# Tuning a minibinder against a Paenibacillus kinase

The target was a serine/threonine protein kinase from Paenibacillus, possibly a single domain of it. The site combined a glycine-rich strand with neighbouring loops and helices.

Target sequence: MKEYRLPEHAVKIGSGQQGTVYRIAADRCVKLYAKARYAELECEAYCRAEGSPILPDLYEAGADYIIMEYLDGETMQSRLRRTGRLTREDAAQILDTLDEMKKRKFARIDIALFHLFFYRGGKMKIIDLVHAYSQYCAVPIVLTEGLRRMNLLESFLEHVEALDSKRLRDWDELIKRSG

Starting 66-residue minibinder: DIQEEIKELAEKLAKENPGIKPYDLYMKTIREFEKENPNFEAPQATSTEDAEDISNHIVEYLRKHQ

In silico complex, binder last:
């Protein structure tokens, strides 16, 4: 079983319950997992959703690490905090991301605003896939709670009504069935 | 442990900012932590469960120490 060796120039950019992340090149980072189970779950998610435009590139995976594309774009949370408003286009990009997750059969159709990155070509990418297939969530609770705390939830729901009114009804129905 | 350091910073900032609301304290804490730790990048460092754990800590701290 191969252990990952950090290059001398690696820069630790963070750590948490899942493990530690180092930037190792302008376009690459390595995630060293606290538990092999996390590496297994996240690697499985990349494999199951392979080819999705919302995934970072995955360059390498080992028993307790992955090397993936480093995303240096602004997050949706940072953008919304900076502008103080959520546009129809912002809402459409969020819905498109949730739709791509559904298309790829994620069990967890949810994303934190700080894990949703603006990418080149008007695209979005996401990170933190450890729970993508191992936790069930059909309604985007983390997303909507984040928006509520920023006082942007009403604006978002108004845009969703305009873009896809069926979506709101589907979310209400799913909440009622889980209750 | 980065998560415990962030929680400790949040408690310090709460004491310095009476009446601050939970979300504002969370955001102030992350911004201050990033200033003190220039290589730290919160999106990569903070899983959804880490963020929830920090947020819950802040809510409980403010409730107990108002």
């Amino acid at each position: 079983m191969k252990e990952y060796r950090l290059p001398e120039h690696a820069v630790k950019i963070g750590s948490g319950q899942q493990g530690t992340v180092y930037r190792i090149a302008a376009d690459r980072c390595v995630k060293l997992y606290a538990k092999a189970r996390y590496a297994e779950l996240e690697c499985e998610a990349y494999c199951r959703a392979e080819g999705s435009p919302i995934l970072p590139d995955l360059y390498e995976a080992g028993a307790d690490y992955i090397i993936m594309e480093y995303l240096d774009g602004e997050t949706m949370q940072s953008r919304l905090r900076r502008t103080g408003r959520l546009t129809r286009e912002d809402a459409a990009q969020i819905l498109d991301t949730l739709d791509e997750m559904k298309k790829r059969k994620f069990a967890r159709i949810d994303i934190a605003l700080f894990h949703l990155f603006f990418y080149r070509g008007g695209k979005m990418k996401i990170i933190d896939l450890v729970h993508a297939y191992s936790q069930y969530c059909a309604v985007p609770i983390v997303l909507t709670e984040g928006l509520r705390r920023m006082n942007l939830l009403e604006s978002f729901l108004e845009h969703v009504e305009a873009l896809d009114s069926k979506r709101l009804r589907d979310w209400d129905e799913l909440i009622k069935r889980s209750g | 442990d980065i998560q415990e350091e962030i929680k400790e910073l949040a408690e310090k900032l709460a004491k310095e900012n009476p009446g601050i609301k939970p979300y504002d304290l969370y955001m102030k804490t992350i911004r201050e932590f990033e200033k003190e730790n220039p290589n730290f990048e919160a999106p990569q460092a903070t899983s959804t469960e880490d963020a929830e754990d920090i947020s819950n800590h802040i809510v409980e701290y403010l409730r107990k120490h108002q």

All structures and binding effects described here were computed, and none was measured. Each candidate was made from and compared with the incumbent, the best design so far.

## 1. N39Q+T48V

Binder loop residue Asn39 rested against target Val11. Thr48, in helix 3, touched target Val142 and hydrogen-bonded through its backbone to Asp128. The candidate ranked worse. Gln39 only grazed target Lys12 and Ile13, while Val48 kept Val142 but lost the bond. Either loss could have been responsible.

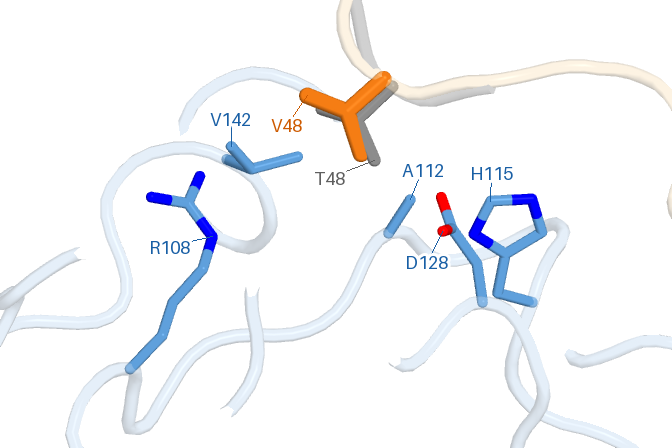
T48V near target Asp128 and Val142, with the old side chain gray, the new one orange and target residues blue. Each close-up shows one of several predicted models, with close polar atoms joined by dashes; only those that persist from model to model count as bonds in the text.

## 2. P43G+Q44A

In the binder loop, Pro43 contacted target Thr75 and Phe117, with a backbone hydrogen bond to His115. Gln44 touched target Ile13 and bonded to the Leu71 backbone. Predicted affinity was far lower, and no reliable pose emerged. Trimming both side chains probably removed packing and loosened the loop.

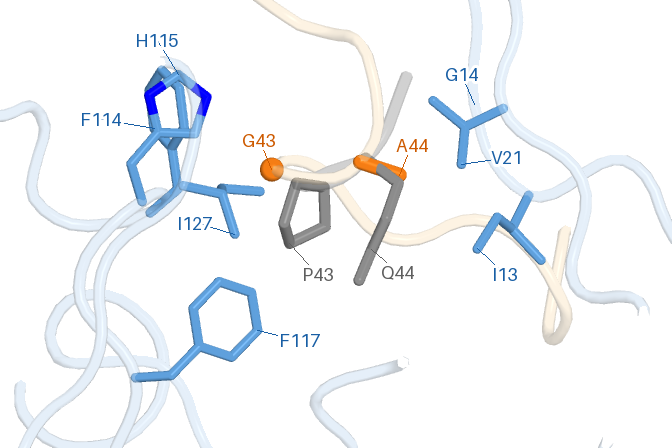
P43G+Q44A with target Ile13, His115 and Phe117.

## 3. A45L

Binder loop residue Ala45 lay against target Gly14. With leucine, the design was far less likely to bind, by the model, and its placement was uncertain. Glycine lets a partner approach closely, so there may have been little room for a larger side chain.

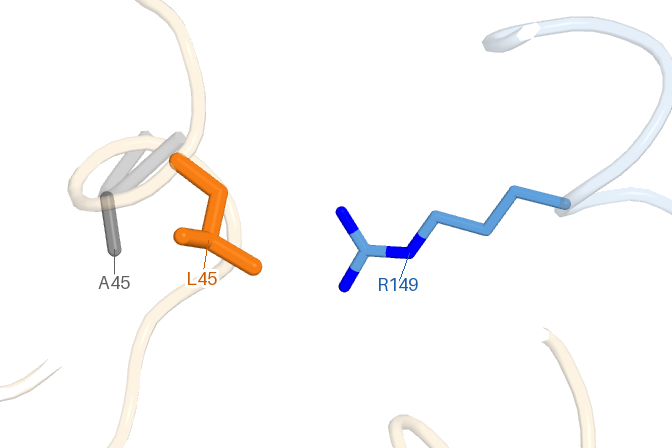
A45L with target Arg149, the old binder overlaid on the new pose.

## 4. Y23F

Tyr23, in binder helix 2, leaned on target Arg149. Removing its hydroxyl made the candidate rank far worse, without a dependable pose. A polar group may matter here, but the contacts did not explain so large an effect.

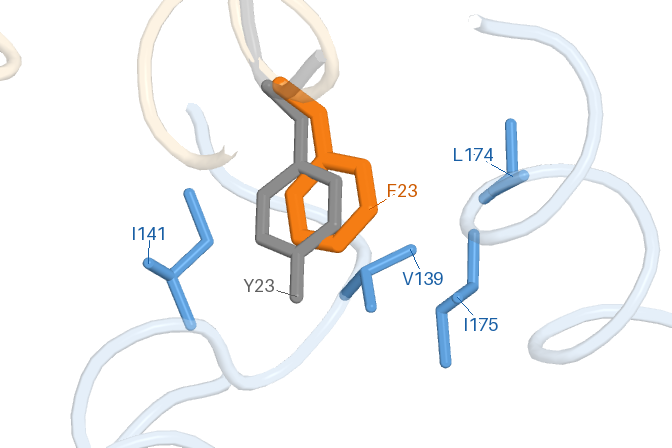
Y23F with target Val139, Ile141 and Leu174, the old binder overlaid on the new pose.

## 5. P43Q

This substitution changed only binder Pro43, the partner of target Thr75, His115 and Phe117. Predicted affinity fell sharply, and the binder could not be placed with confidence. Proline's compact ring probably supplied both nonpolar contact and backbone restraint, which flexible glutamine would not.

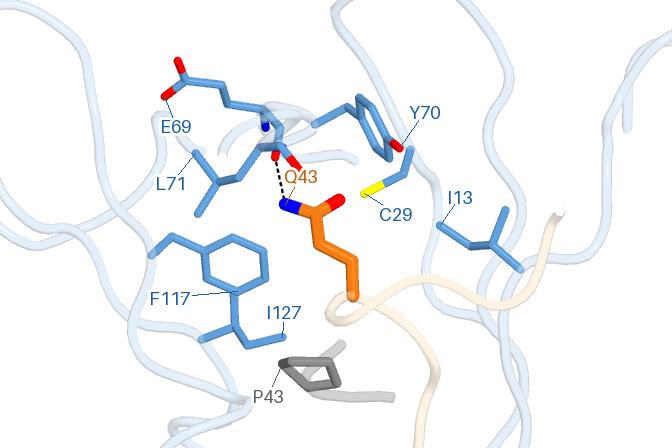
P43Q with target Tyr70, Leu71 and Phe117, the old binder overlaid on the new pose.

## 6. F40W+E41G

In the binder loop, Phe40 covered target Gly14. Glu41 paired backbones with target Ile13 and hydrogen-bonded to Tyr70, touching both. The pair ranked far worse and gave no trustworthy complex. Tryptophan's bulk or glycine's flexibility could have disturbed the pairing.

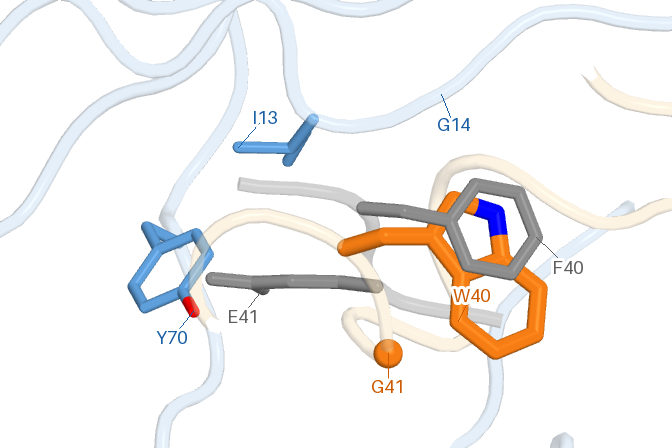
F40W+E41G with target Ile13, Gly14 and Tyr70.

## 7. E41K

Here binder Glu41, beside target Ile13 and Tyr70, had its charge reversed. By the model, binding became far less likely. No clear pose remained to show why, although lysine could not accept a hydrogen bond from tyrosine as glutamate can.

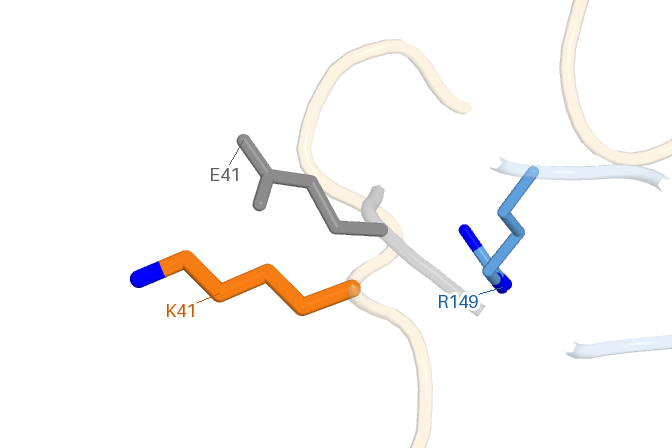
E41K with target Arg149, the old binder overlaid on the new pose.

## 8. Y23N+S55E

Binder Tyr23 lay against target Arg149, which Ser55 in helix 3 only brushed. Predicted affinity was lower. Both new residues contacted Arg149, and Glu55 formed a salt bridge with it. Losing the aromatic ring may have outweighed that bridge, but neither substitution was tested alone.

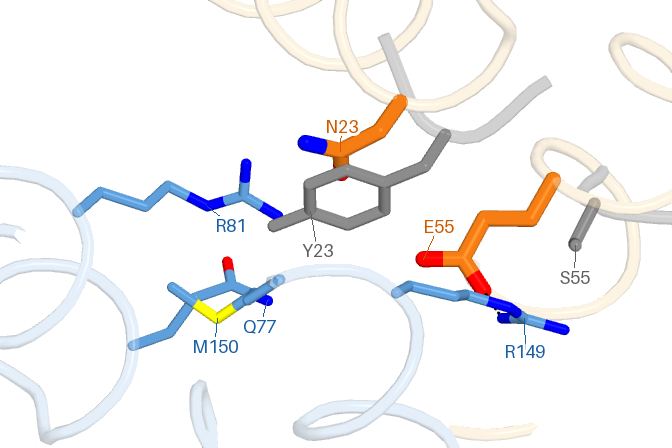
Y23N+S55E with target Arg149 and Met150.

## 9. P43W+T46H

Binder loop residues Pro43 and Thr46 both made backbone hydrogen bonds to target His115, and the proline also met Thr75 and Phe117. This candidate ranked far worse, with its pose unresolved. Two larger rings may have crowded the loop.

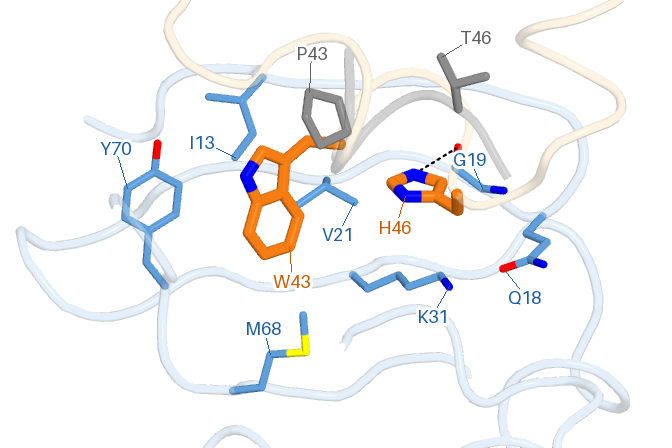
P43W+T46H with target Ile13, Gln18, Val21 and Tyr70.

## 10. D53M

Asp53, in binder helix 3, made only glancing contact with target Gln17. Methionine gave much lower predicted affinity and no reliable placement. That faint original contact did not account for the result.

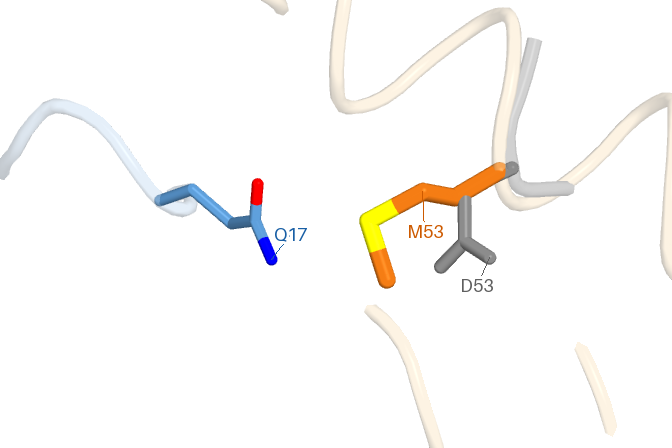
D53M with target Gln17.

## 11. T46L

Binder Thr46 held target His115 through a backbone hydrogen bond. The leucine version ranked better and became the incumbent. That bond survived, although binder Gln44 and Glu49 lost hydrogen bonds to target Leu71 and Gln18, respectively. Leucine may have suited the nonpolar surroundings of target Phe114, but no new contact confirmed this.

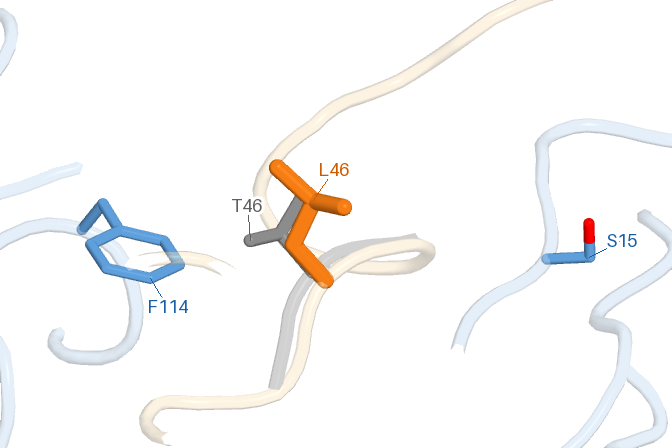
T46L with target Ser15 and Phe114.

## 12. A42V

Binder loop residue Ala42 just reached target Phe114. Valine made the design far less likely to bind, by the model. It found no consistent partner, while binder Gln44 gained contact with target Val21 and binder Met27 lost target Gln77. The branched side chain may have shifted the loop.

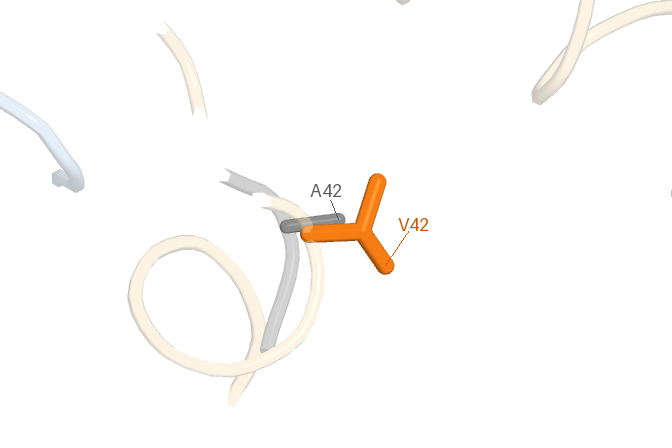
A42V, with no target residue close enough to draw.

## 13. P43I

In the incumbent, Pro43 nestled against target Thr75, Phe114 and Phe117 and bonded to His115. Isoleucine ranked far worse, leaving the pose uncertain. Hydrophobicity alone was apparently no replacement for proline's shape and rigidity.

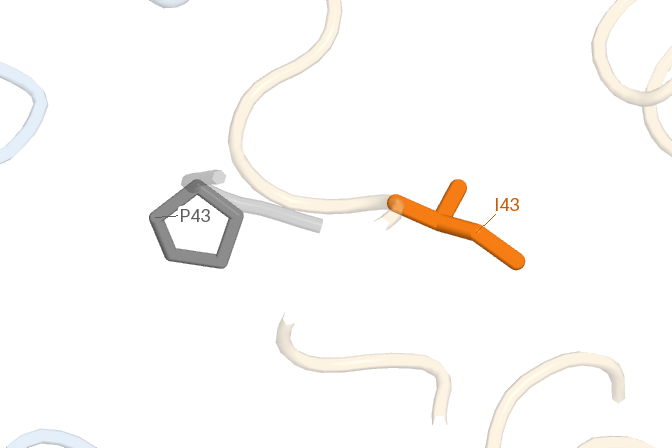
P43I, the old binder overlaid on the new pose, with no target residue close enough to draw.

## 14. R31D

Arg31, in binder helix 2, had no persistent target contact, though in the starting design it had sat near target Arg81. Predicted affinity was far higher, and R31D joined T46L in the incumbent. Asp31 formed a salt bridge with Arg81, so exchanging possible repulsion for attraction was the likely cause. Binder Gln44 also regained its bond to target Leu71, and Leu46 now contacted target Phe114.

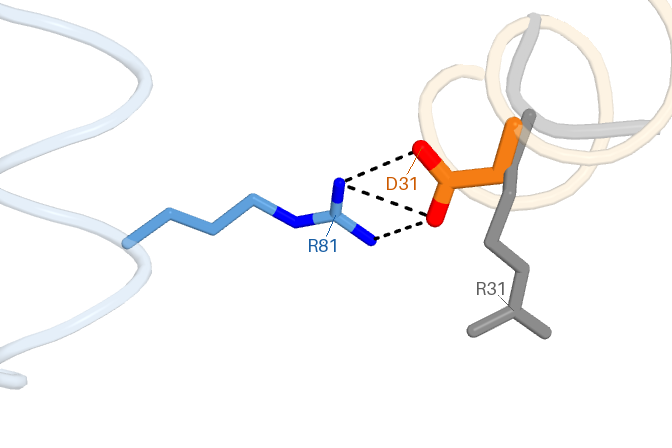
R31D with target Arg81.

## 15. I2V+A45Q

Binder Ile2, in helix 1, and Ala45 both touched target Gly14. The candidate ranked far worse. Yet Val2 paired backbones with target Ser15, and Gln45 hydrogen-bonded to the target backbone at Gly14, Ser15, Gly19 and Val21. Binder Phe40, however, lost Gly14. Together with A45L, this suggested crowding at position 45, although I2V may have contributed.

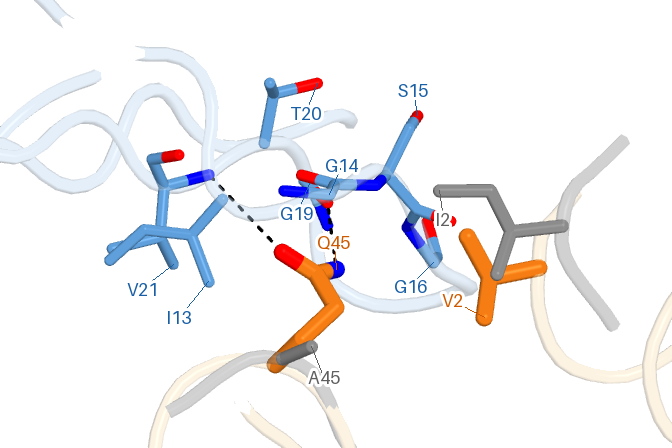
I2V+A45Q with target Gly14, Ser15, Gly19 and Val21.

## 16. I2D+E41R

Binder Ile2 rested on target Gly14, while Glu41 engaged target Ile13 and Tyr70. By the model, this pair was more likely to bind, and both substitutions were carried forward. Asp2 hydrogen-bonded to target Ser15 through backbone and side chain, and binder Asp1 gained contact with target Gly16. Arg41 kept the Ile13 pairing but lost Tyr70.

The Ser15 bonds may have driven the gain, though neither substitution was isolated. The result also suggested that positive charge or loss of the Tyr70 bond could not by itself explain E41K.

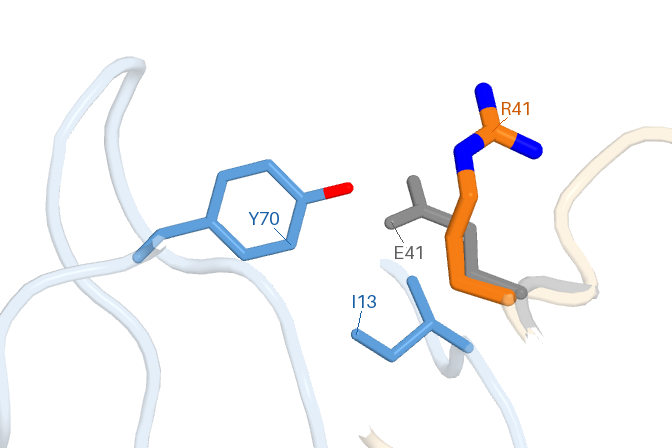
E41R with target Ile13 and Tyr70.

## 17. A51G

Ala51, in binder helix 3, sat against target Phe114. Predicted affinity was about the same, so the incumbent stayed. Gly51 scarcely reached Phe114 and binder Gln44 lost target Ile127, but binder Glu52 picked up target Val142, perhaps compensating.

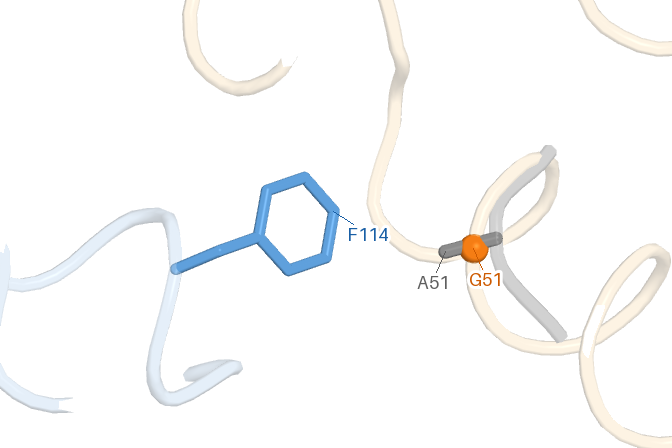
A51G with target Phe114.

## 18. D1Q+P43W

The binder's N-terminal Asp1 touched target Gly16, and Pro43 met target Thr75, Phe114, His115 and Phe117. This candidate ranked far worse. Gln1 added a hydrogen bond to the Gly16 backbone, while Trp43 kept its partners except Phe117. Binder Gln44 and Leu46 lost target Ile127 and Phe114, respectively. Given the other proline replacements, tryptophan was the likelier cause.

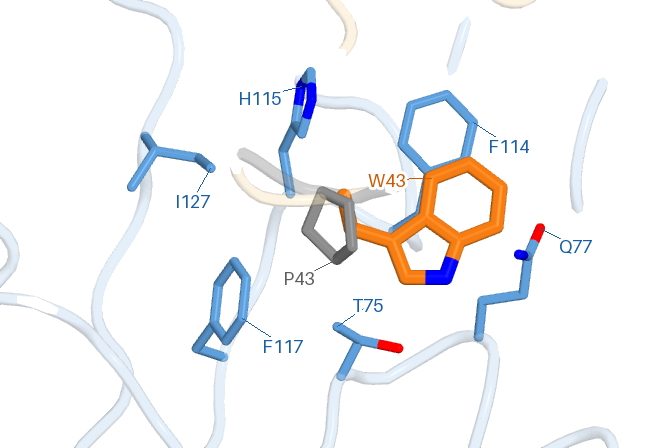
P43W with target Thr75, Phe114, His115 and Phe117.

## What this target wants from a binder

The best design was candidate 16, carrying I2D+R31D+E41R+T46L. It ranked far better than the start and had a confidently predicted interface.

Final sequence: DDQEEIKELAEKLAKENPGIKPYDLYMKTIDEFEKENPNFRAPQALSTEDAEDISNHIVEYLRKHQ

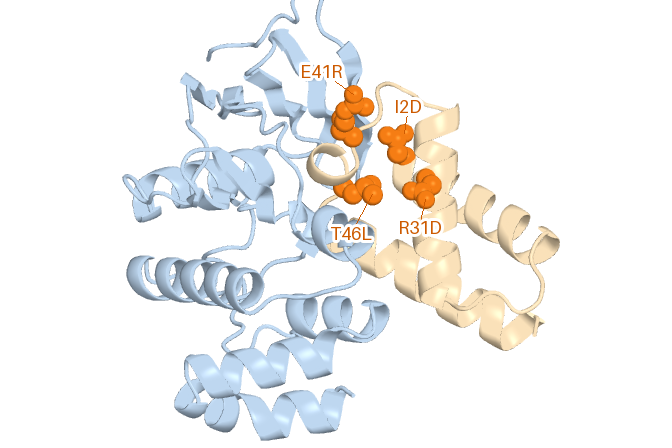
The final complex, with the target pale blue, the binder pale orange and side chains that differ from the start as orange spheres.

The predictions favored a closely fitted binder loop as the core of the interface. It had proline at 43 against target Thr75, Phe114 and Phe117, small alanines at 42 and 45, and leucine at 46. Backbone hydrogen bonds tied position 41 to target Ile13, and positions 43 and 46 to target His115.

Outside the loop, the clearest preference was for an acidic residue at binder position 31, facing target Arg81. Asp2 beside target Ser15 was favored together with Arg41. The predictions also supported keeping binder Tyr23 and Asp53, while position 51 tolerated glycine.

The changes to avoid, by the model, were replacing Pro43, enlarging the loop alanines and putting lysine at 41. Extra hydrogen bonds or a salt bridge did not guarantee higher predicted affinity, so new polar contacts are best judged alongside the packing they may disturb.